# Shaping a nanobody against a RelE/StbE family toxin

We started with a 117-residue nanobody resting against the helices of its target, a type II toxin-antitoxin mRNA interferase toxin of the RelE/StbE family, from the Parcubacteria group. Every structure and binding effect here came from a predictive model, not from an experiment.

The target: MIAVHFKPTFVRQFKKLPSDLQDEVIEKIHEFKHSKNHKKLKVHKLRGALKNYYSFSIDYKNRIVFQYENNREVVFVYIGDHNIYR

The starting nanobody: QVQLVESGGGLVQAGGSLRLSCAASGILISISRMAWYRQDPGKQRALVARINLEDLIQYDDSVKGRFTISRDNAKNTVHLQMNSLKPEDTAVYYCNARVFKTRVDYWGQGTQVTVSS

Structure prediction before any mutation:
């Protein structure tokens, strides 16, 4: 299982989400912790200015952006509209 | 059978503290979203504090900095530490659990908190 850590910026963004979306995010985080689910979640490496970051989908509008600390640990840095990580 | 039992309510002077506890049975709080709600007469229940499975916490603005929600997974118990109490905090406080994935809500019977001026 992958260990997940949260940056303060992620925590602030999470708190602003509607309650039902918060629940969905938690469900997707639990799926993410099992690497077999990464294809289904569309986990992928970002390009350009964010080339050391990865992303995965919550729904059609919302994504989580993260970095690997190592093969078994990640830090979540953003959640929000996919436009915020171009 | 799921049961949530609140305790720790009572009468306290303004500026005082209370610690509410919610003992759960029939579910694991470690896989539940836990919350405290309050209810004023004639009003709907309002969120006070919430803690999810990842220990991400949310407070109502009126209690931020004064109240602290916490969980003890070993004892299957959730707490609300209520400091710097004000008369406006007077209400019935309810423990709520929402089980992961099913999103079924369970409620306790409530505990009265009364803050005298």
């Amino acid at each position: 299982m992958i260990a997940v850590h949260f940056k303060p910026t992620f925590v602030r963004q999470f708190k602003k989400l509607p309650s039902d979306l918060q629940d969905e995010v938690i469900e997707k985080i639990h799926e993410f912790k099992h690497s077999k689910n990464h294809k289904k979640l569309k986990v992928h490496k970002l390009r350009g200015a964010l080339k050391n970051y990865y992303s995965f989908s919550i729904d059609y509008k919302n994504r989580i952006v993260f970095q690997y600390e190592n093969n078994r640990e990640v830090v979540f840095v953003y959640i929000g509209d996919h436009n915020i990580y171009r | 059978q799921v049961q949530l039992v609140e305790s720790g309510g009572g009468l306290v002077q303004a500026g005082g503290s209370l610690r509410l506890s919610c003992a759960a049975s029939g579910i694991l709080i470690s896989i539940s979203r836990m919350a405290w709600y309050r209810q004023d007469p004639g009003k709907q229940r309002a969120l006070v504090a919430r803690i999810n499975l990842e220990d991400l916490i949310q407070y109502d603005d009126s209690v931020k900095g004064r109240f602290t929600i916490s969980r003890d997974n070993a004892k299957n118990t959730v707490h609300l530490q209520m400091n710097s109490l004000k008369p406006e905090d007077t209400a019935v406080y309810y423990c709520n659990a929402r089980v992961f994935k099913t999103r079924v809500d369970y409620w306790g019977q409530g505990t009265q908190v009364t803050v005298s001026s």

Numbering runs sequentially along each chain, without an antibody scheme.

The nanobody's CDR2 loop covered a hydrophobic patch. Its Leu56 lay against the target's Phe6, Val11 and Phe14, and its Asn52 against Ile26. Its Glu54 touched Phe6, Ile26 and Ile29, hydrogen-bonded to His30 and formed a salt bridge with Lys33. Nearby, the binder's Arg33 and Arg98 paired with the target's Asp23, and its Arg103 with Glu27.

Each trial mutated the best design so far, which we will call the parent.

## Trial 1: Ser32→Ile

With Ser32→Ile, the nanobody was far less likely to bind, by the model. This CDR1 serine had no stable contact with the target, and the variant could not be placed reliably, so the contacts offered no explanation.

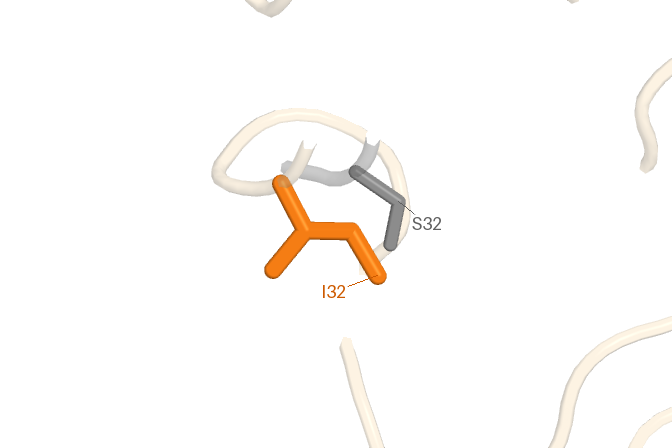
Ser32→Ile, with no target residue near enough to draw; close-ups show the old side chain in gray, the new in orange and target residues in blue. Each close-up shows one of several predicted models, with close polar atoms joined by dashes; the text counts only contacts that most of the models share.

## Trial 2: Leu56→Val/Ile57→Asp/Arg98→Asn

Predicted affinity was much lower for Leu56→Val/Ile57→Asp/Arg98→Asn, and no dependable pose emerged. Valine shortened the side chain on the hydrophobic patch, aspartate replaced a residue that only grazed the target's Lys15, and asparagine removed a charge facing its Asp23. Any of them could have contributed.

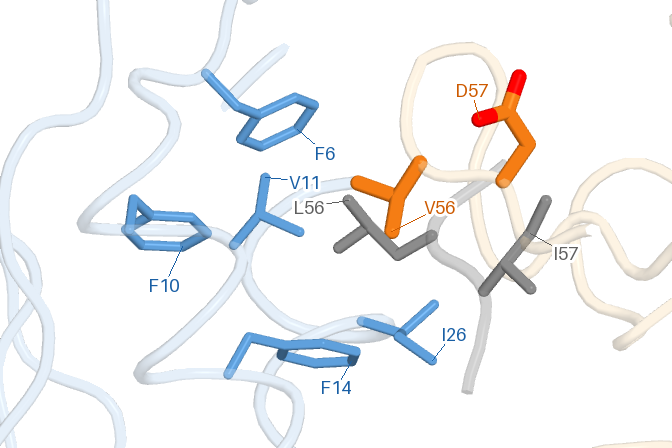
Leu56→Val and Ile57→Asp beside the target's Phe6, Val11 and Phe14.

## Trial 3: Thr102→Ser

Thr102→Ser left predicted affinity essentially unchanged. Neither side chain at this CDR3 position held onto the target, and only small shifts appeared elsewhere. We kept the starting design.

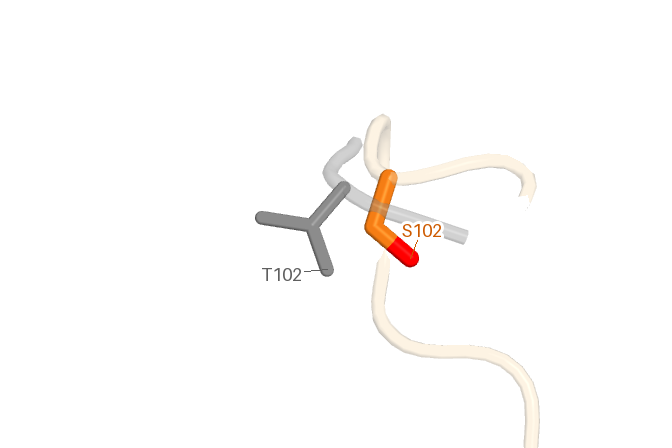
Thr102→Ser, with no target residue near enough to draw.

## Trial 4: Leu56→Ile

Leu56→Ile was computed to be favorable and became the parent. Isoleucine kept the target's Phe14 but traded Phe6 and Val11 for Lys15. Its neighbors drew in too: the binder's Ile57 made a backbone hydrogen bond to Lys15, and Gln58 leaned against that lysine. The binder's Arg98 also reached the target's Asp20. The new shape may have seated the whole loop better.

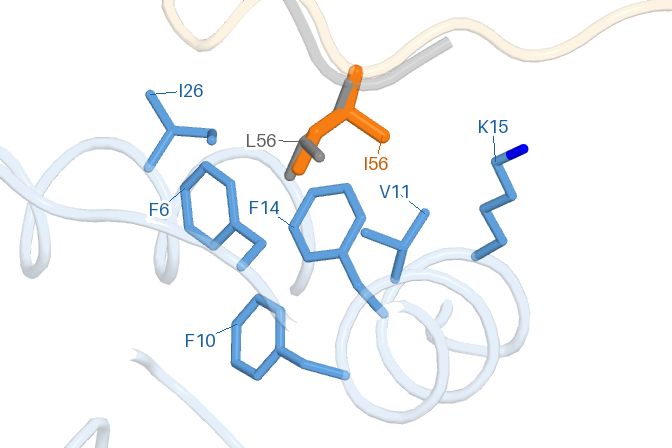
Leu56→Ile among the target's Phe6, Val11, Phe14 and Lys15.

## Trial 5: Ser32→Ile/Glu54→Phe

The pair Ser32→Ile/Glu54→Phe lowered predicted affinity sharply and left the pose uncertain. Phenylalanine could not reproduce the glutamate's polar bonds to the target's His30 and Lys33. But Ser32→Ile had already fared badly alone, so we could not single out the ring.

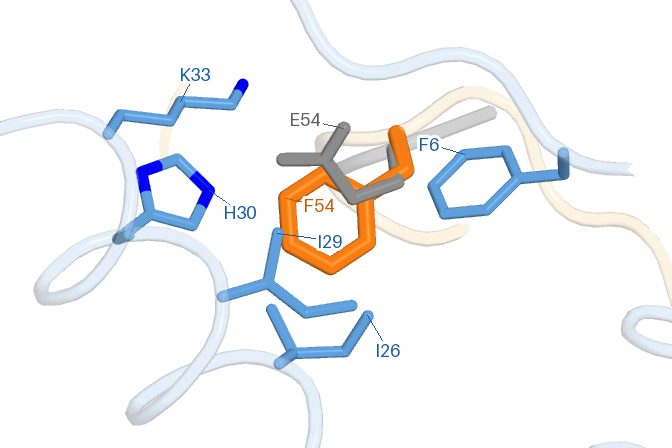
Glu54→Phe near the target's Phe6, Ile26, His30 and Lys33, with the variant laid onto the parent's pose.

## Trial 6: Glu54→Phe/Val99→Phe

Glu54→Phe/Val99→Phe was computed to be strongly unfavorable. The ring at 54 nestled against the target's Phe6, Ile26, Ile29 and Lys33, giving up the hydrogen bond and salt bridge, while position 99 stayed off the interface. The binder's Arg33 also lost the target's Ser19, Leu53 lost His30, and Arg98 lost Asp20. The added hydrophobic contact apparently did not cover the costs.

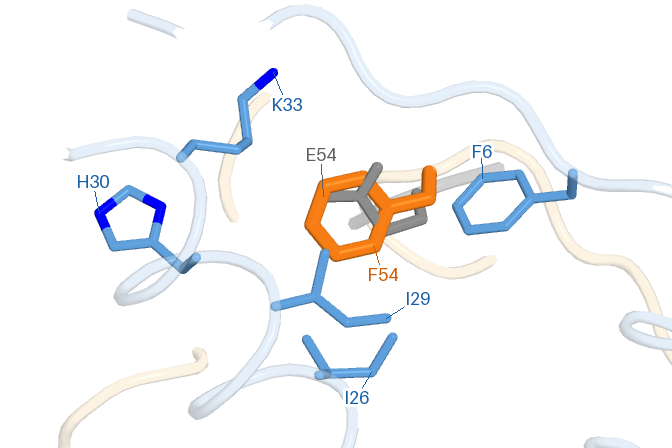
Glu54→Phe with the target's Phe6, Ile26, Ile29, His30 and Lys33.

## Trial 7: Ser30→Ile/Glu54→Phe

By the model, Ser30→Ile/Glu54→Phe was much less likely to bind. The binder's Ser30, in CDR1, had no lasting target contact to lose, whereas Glu54 had its polar bonds. Without a trustworthy pose, we could not apportion the loss.

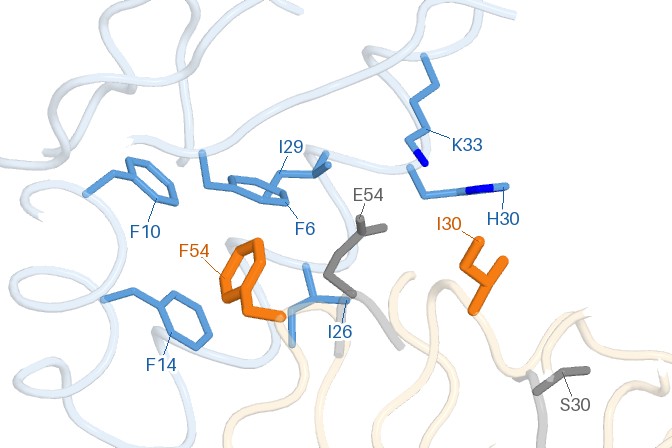
Glu54→Phe and Ser30→Ile with the target's Phe6, Ile26, His30 and Lys33.

## Trial 8: Ser32→Ile/Glu54→Phe/Ile57→Asp

For Ser32→Ile/Glu54→Phe/Ile57→Asp, predicted affinity was lower. Phe54 occupied the same patch as in trial 6, Asp57 kept the backbone bond to the target's Lys15, and Ile32 found no steady partner. The binder's Arg33, however, let go of the target's Ser19 and Asp23. The drop was milder than in trial 5, which differed only in lacking Asp57, suggesting that the aspartate helped.

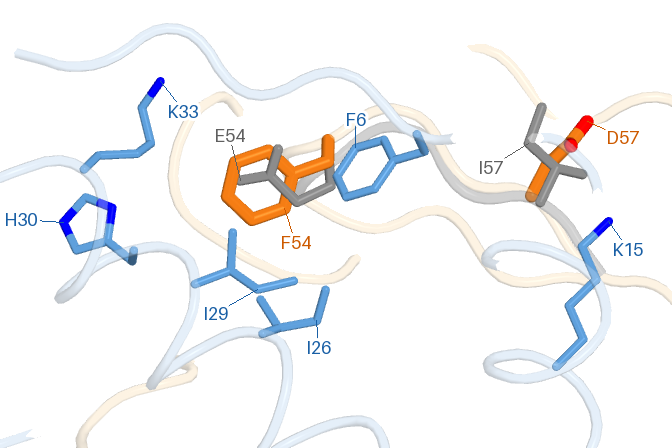
Glu54→Phe and Ile57→Asp with the target's Phe6, Lys15, Ile26 and Lys33.

## Trial 9: Ser30→Ile/Leu53→Ile

A large fall in predicted affinity followed Ser30→Ile/Leu53→Ile. The binder's Leu53 had rested on the target's Ile26 and His30. Moving its branch point might have spoiled that fit, but the variant had no reliable placement to inspect.

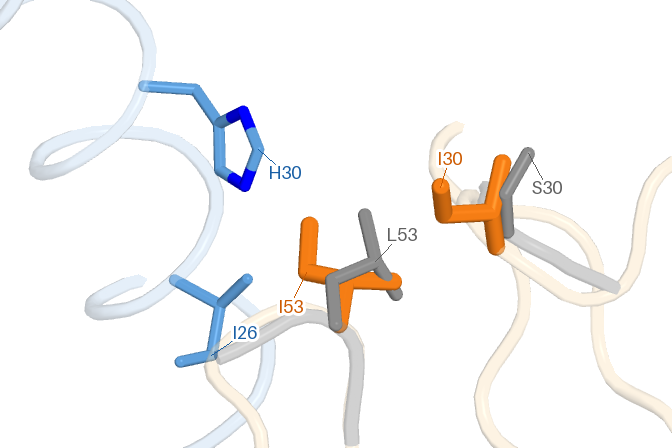
Ser30→Ile and Leu53→Ile near the target's Ile26 and His30, laid onto the parent's pose.

## Trial 10: Ser30→Ile

Ser30→Ile alone was computed to be very unfavorable, again with no settled pose. No lost contact explained it, though an effect on CDR1's shape was conceivable. This mutation could therefore have accounted for trials 7 and 9 by itself.

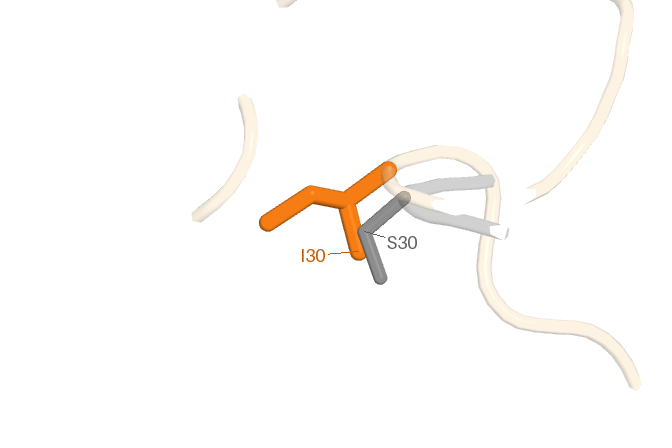
Ser30→Ile laid onto the parent's pose, with no target residue near enough to draw.

## Trial 11: Arg33→Tyr/Phe100→Trp/Arg103→Ser

Arg33→Tyr/Phe100→Trp/Arg103→Ser made the nanobody less likely to bind, by the model, and changed its pose. The salt bridges these arginines had made to the target's Asp23 and Glu27 vanished. Where Phe100 had covered the target's Ile26, Glu27 and His30, Trp100 met its Lys7, Tyr53 and Val77. The arginines may have helped hold the original orientation.

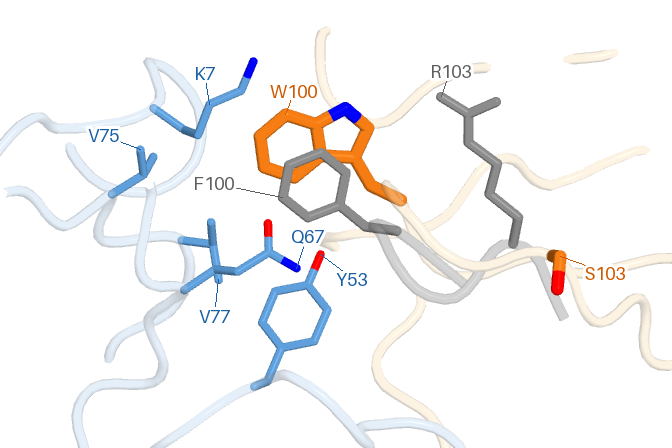
Phe100→Trp and Arg103→Ser with the target's Lys7, Tyr53 and Val77, the old binder laid onto the new pose.

## Trial 12: Asn52→Leu/Leu53→Tyr/Arg98→Leu

The model made Asn52→Leu/Leu53→Tyr/Arg98→Leu far less likely to bind and could not position it with confidence. Two mutations added bulk over the target's Ile26, and the third removed salt bridges to its Asp20 and Asp23. Crowding and lost charge were both plausible causes.

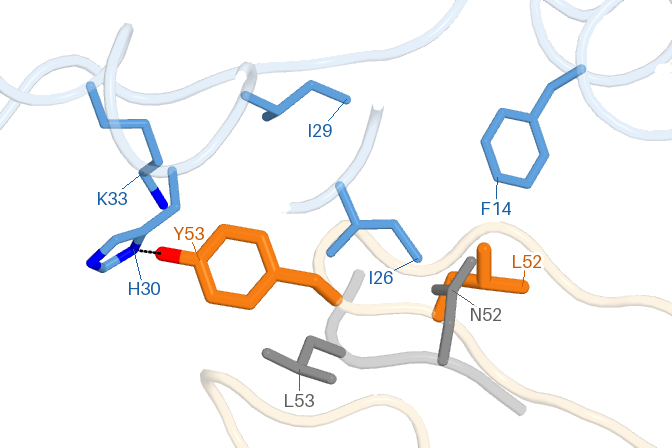
Leu53→Tyr and Asn52→Leu beside the target's Phe14, Ile26 and His30.

## Trial 13: Ile29→Thr/Ile57→Asp

Predicted affinity was much higher with Ile29→Thr/Ile57→Asp, which became the parent. The binder's position 29, in CDR1, had no steady target contact before or after, and Asp57 kept the same backbone bond to the target's Lys15. In CDR3, Lys101 gained a backbone hydrogen bond to the target's Glu27, and Arg103 settled against Asp23.

These contacts only partly explained so large a gain. A negative charge near Lys15 might have helped, consistent with trial 8, and threonine might have relaxed CDR1, but neither was tried alone.

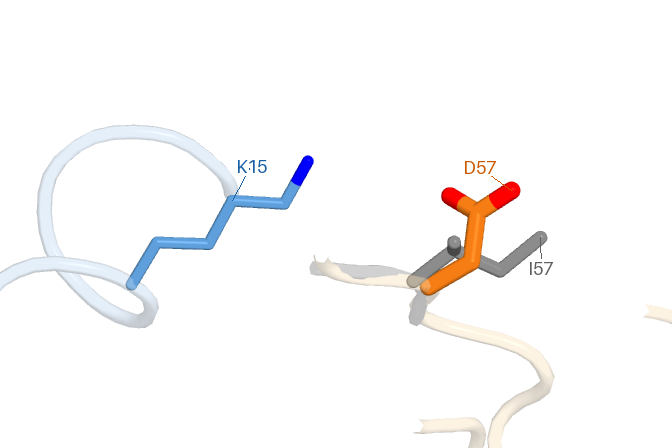
Ile57→Asp next to the target's Lys15.

## Trial 14: Arg33→His/Leu53→Asn

Arg33→His/Leu53→Asn cut predicted affinity steeply. Histidine, shorter and mostly neutral, only brushed the target's Asp23, where arginine had made a salt bridge. Polar asparagine scarcely reached its Ile26, which leucine had covered. New salt bridges from the binder's Arg50 to Asp23 and Asp57 to Lys15 evidently did not compensate.

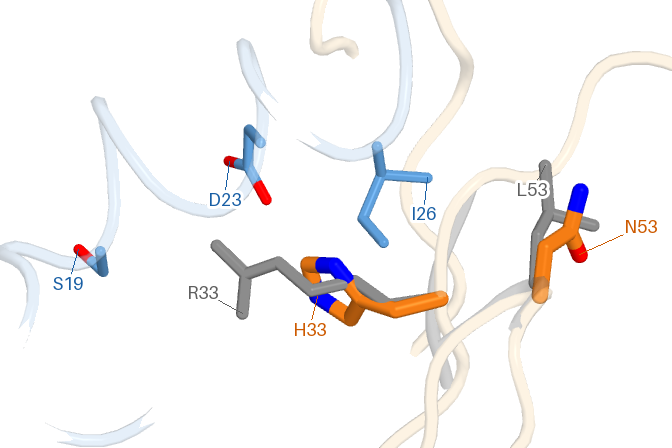
Arg33→His and Leu53→Asn facing the target's Ser19, Asp23 and Ile26.

## Trial 15: Ser30→Ile/Ser32→Ile/Glu54→Phe

Together, Ser30→Ile/Ser32→Ile/Glu54→Phe were computed to be favorable, and we carried all three forward. Unlike the serines, both isoleucines reached the target: Ile30 met His30, and Ile32 lay along Asp23, Ile26 and Glu27. Phe54 exchanged the salt bridge to the target's Lys33 for nonpolar contact with it, keeping Phe6, Ile26 and Ile29. The binder's Arg50 paired with the target's Asp23, and its Phe100 and Lys101 reached Glu31.

Each of these mutations had appeared only in unfavorable variants before. Perhaps they needed one another to form a continuous hydrophobic surface, or perhaps Thr29 and Asp57 had prepared the loops.

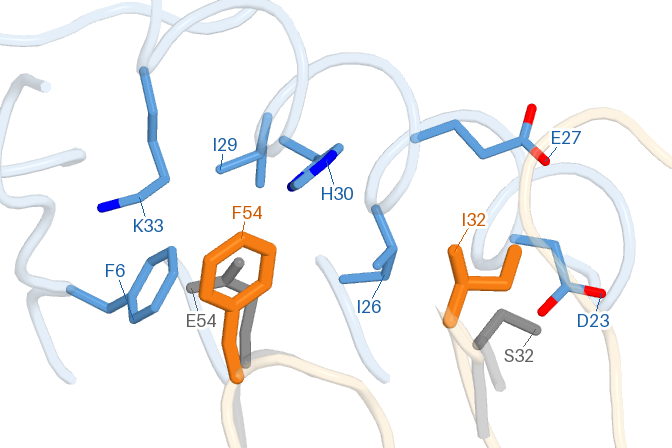
Glu54→Phe and Ser32→Ile against the target's Phe6, Asp23, Ile26, Glu27 and Lys33.

## Trial 16: Ile56→Val/Asp57→Leu

With Ile56→Val/Asp57→Leu, predicted affinity was lower. Valine still touched the target's Phe14 and Lys15 and added Phe6, while leucine kept the backbone bond to Lys15. The binder's Arg50 lost its salt bridge to Asp23. Removing the negative charge at 57 may have mattered, though the smaller valine could have too.

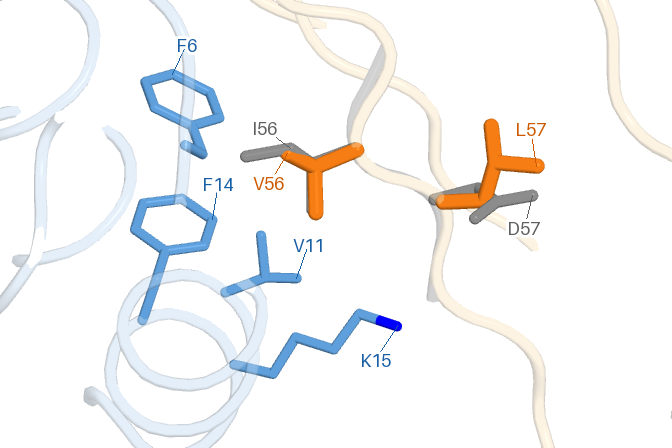
Ile56→Val and Asp57→Leu by the target's Phe6, Val11, Phe14 and Lys15.

## Trial 17: Ile56→Met

Ile56→Met was computed to be about neutral, so isoleucine stayed. Methionine kept the target's Phe14, left Lys15 and stretched toward Phe6 and Phe10. The patch seemed to accept either hydrophobic shape.

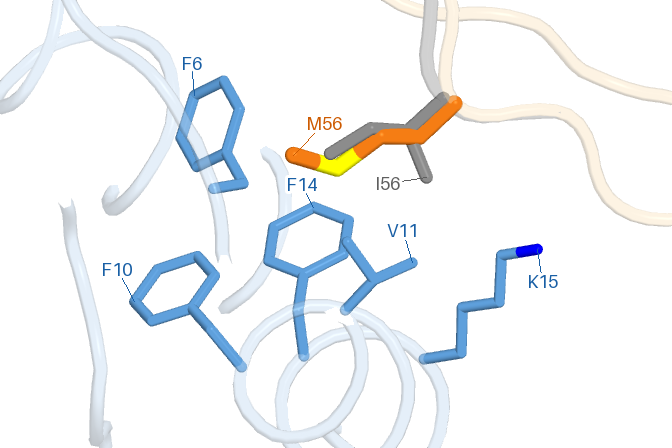
Ile56→Met among the target's Phe6, Phe10, Phe14 and Lys15.

## Trial 18: Asn52→Val

After Asn52→Val, the nanobody was less likely to bind, by the model. Both side chains touched the target's Ile26, but the binder's Arg50 lost its salt bridge to Asp23, and Phe100 slipped off Glu31. Asparagine may have supported the loop's shape in a way that branched, nonpolar valine could not.

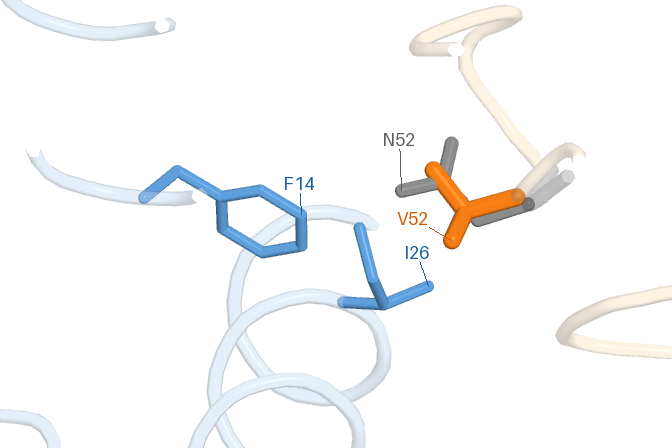
Asn52→Val near the target's Phe14 and Ile26.

## Trial 19: Phe54→Met

Predicted affinity hardly moved with Phe54→Met, and we kept phenylalanine. Methionine covered the target's Phe6, Ile26 and Ile29, though not Lys33. In this parent, an aromatic ring did not appear essential.

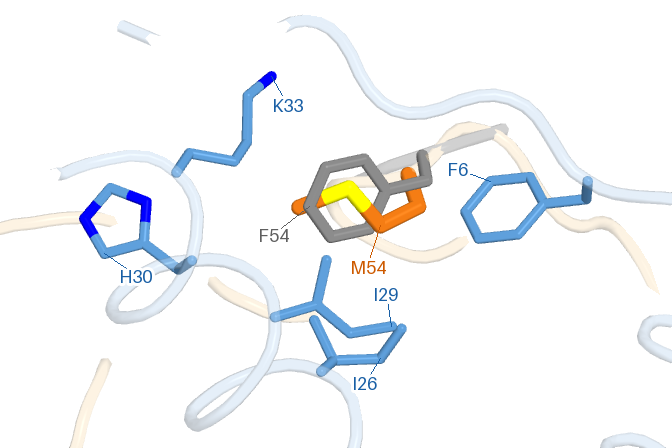
Phe54→Met with the target's Phe6, Ile26, Ile29 and Lys33.

## Ile29→Thr/Ser30→Ile/Ser32→Ile/Glu54→Phe/Leu56→Ile/Ile57→Asp

The best design came from trial 15 and carried these six mutations. Its interface was modelled with confidence, and its predicted affinity was far higher than the start's.

Its sequence: QVQLVESGGGLVQAGGSLRLSCAASGILTIIIRMAWYRQDPGKQRALVARINLFDIDQYDDSVKGRFTISRDNAKNTVHLQMNSLKPEDTAVYYCNARVFKTRVDYWGQGTQVTVSS

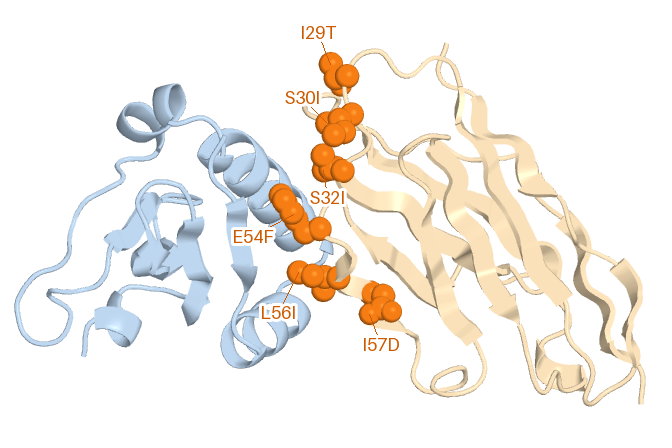
The final complex, with the target in pale blue, the binder in pale orange and side chains that differ from the start as orange spheres.

So what did this target want? The predictions favored hydrophobic cover from CDR2: phenylalanine or methionine at binder position 54 over the target's Phe6, Ile26 and Ile29, and isoleucine or methionine at 56 against Phe14. They favored keeping Asn52 and Leu53 over the target's Ile26, with Asp57 and Gln58 beside its Lys15. Along the acidic helix face, the preferred design placed Arg33, Arg50 and Arg98 toward the target's Asp23, and Phe100 and Lys101 toward Glu27 and Glu31.

The predictions argued against valine at binder position 52 and against combinations that removed Arg33 or Arg98. They also warned against adding hydrophobic side chains piecemeal: Ile30, Ile32 and Phe54 were favored only as a set, on a nanobody already carrying Thr29, Ile56 and Asp57.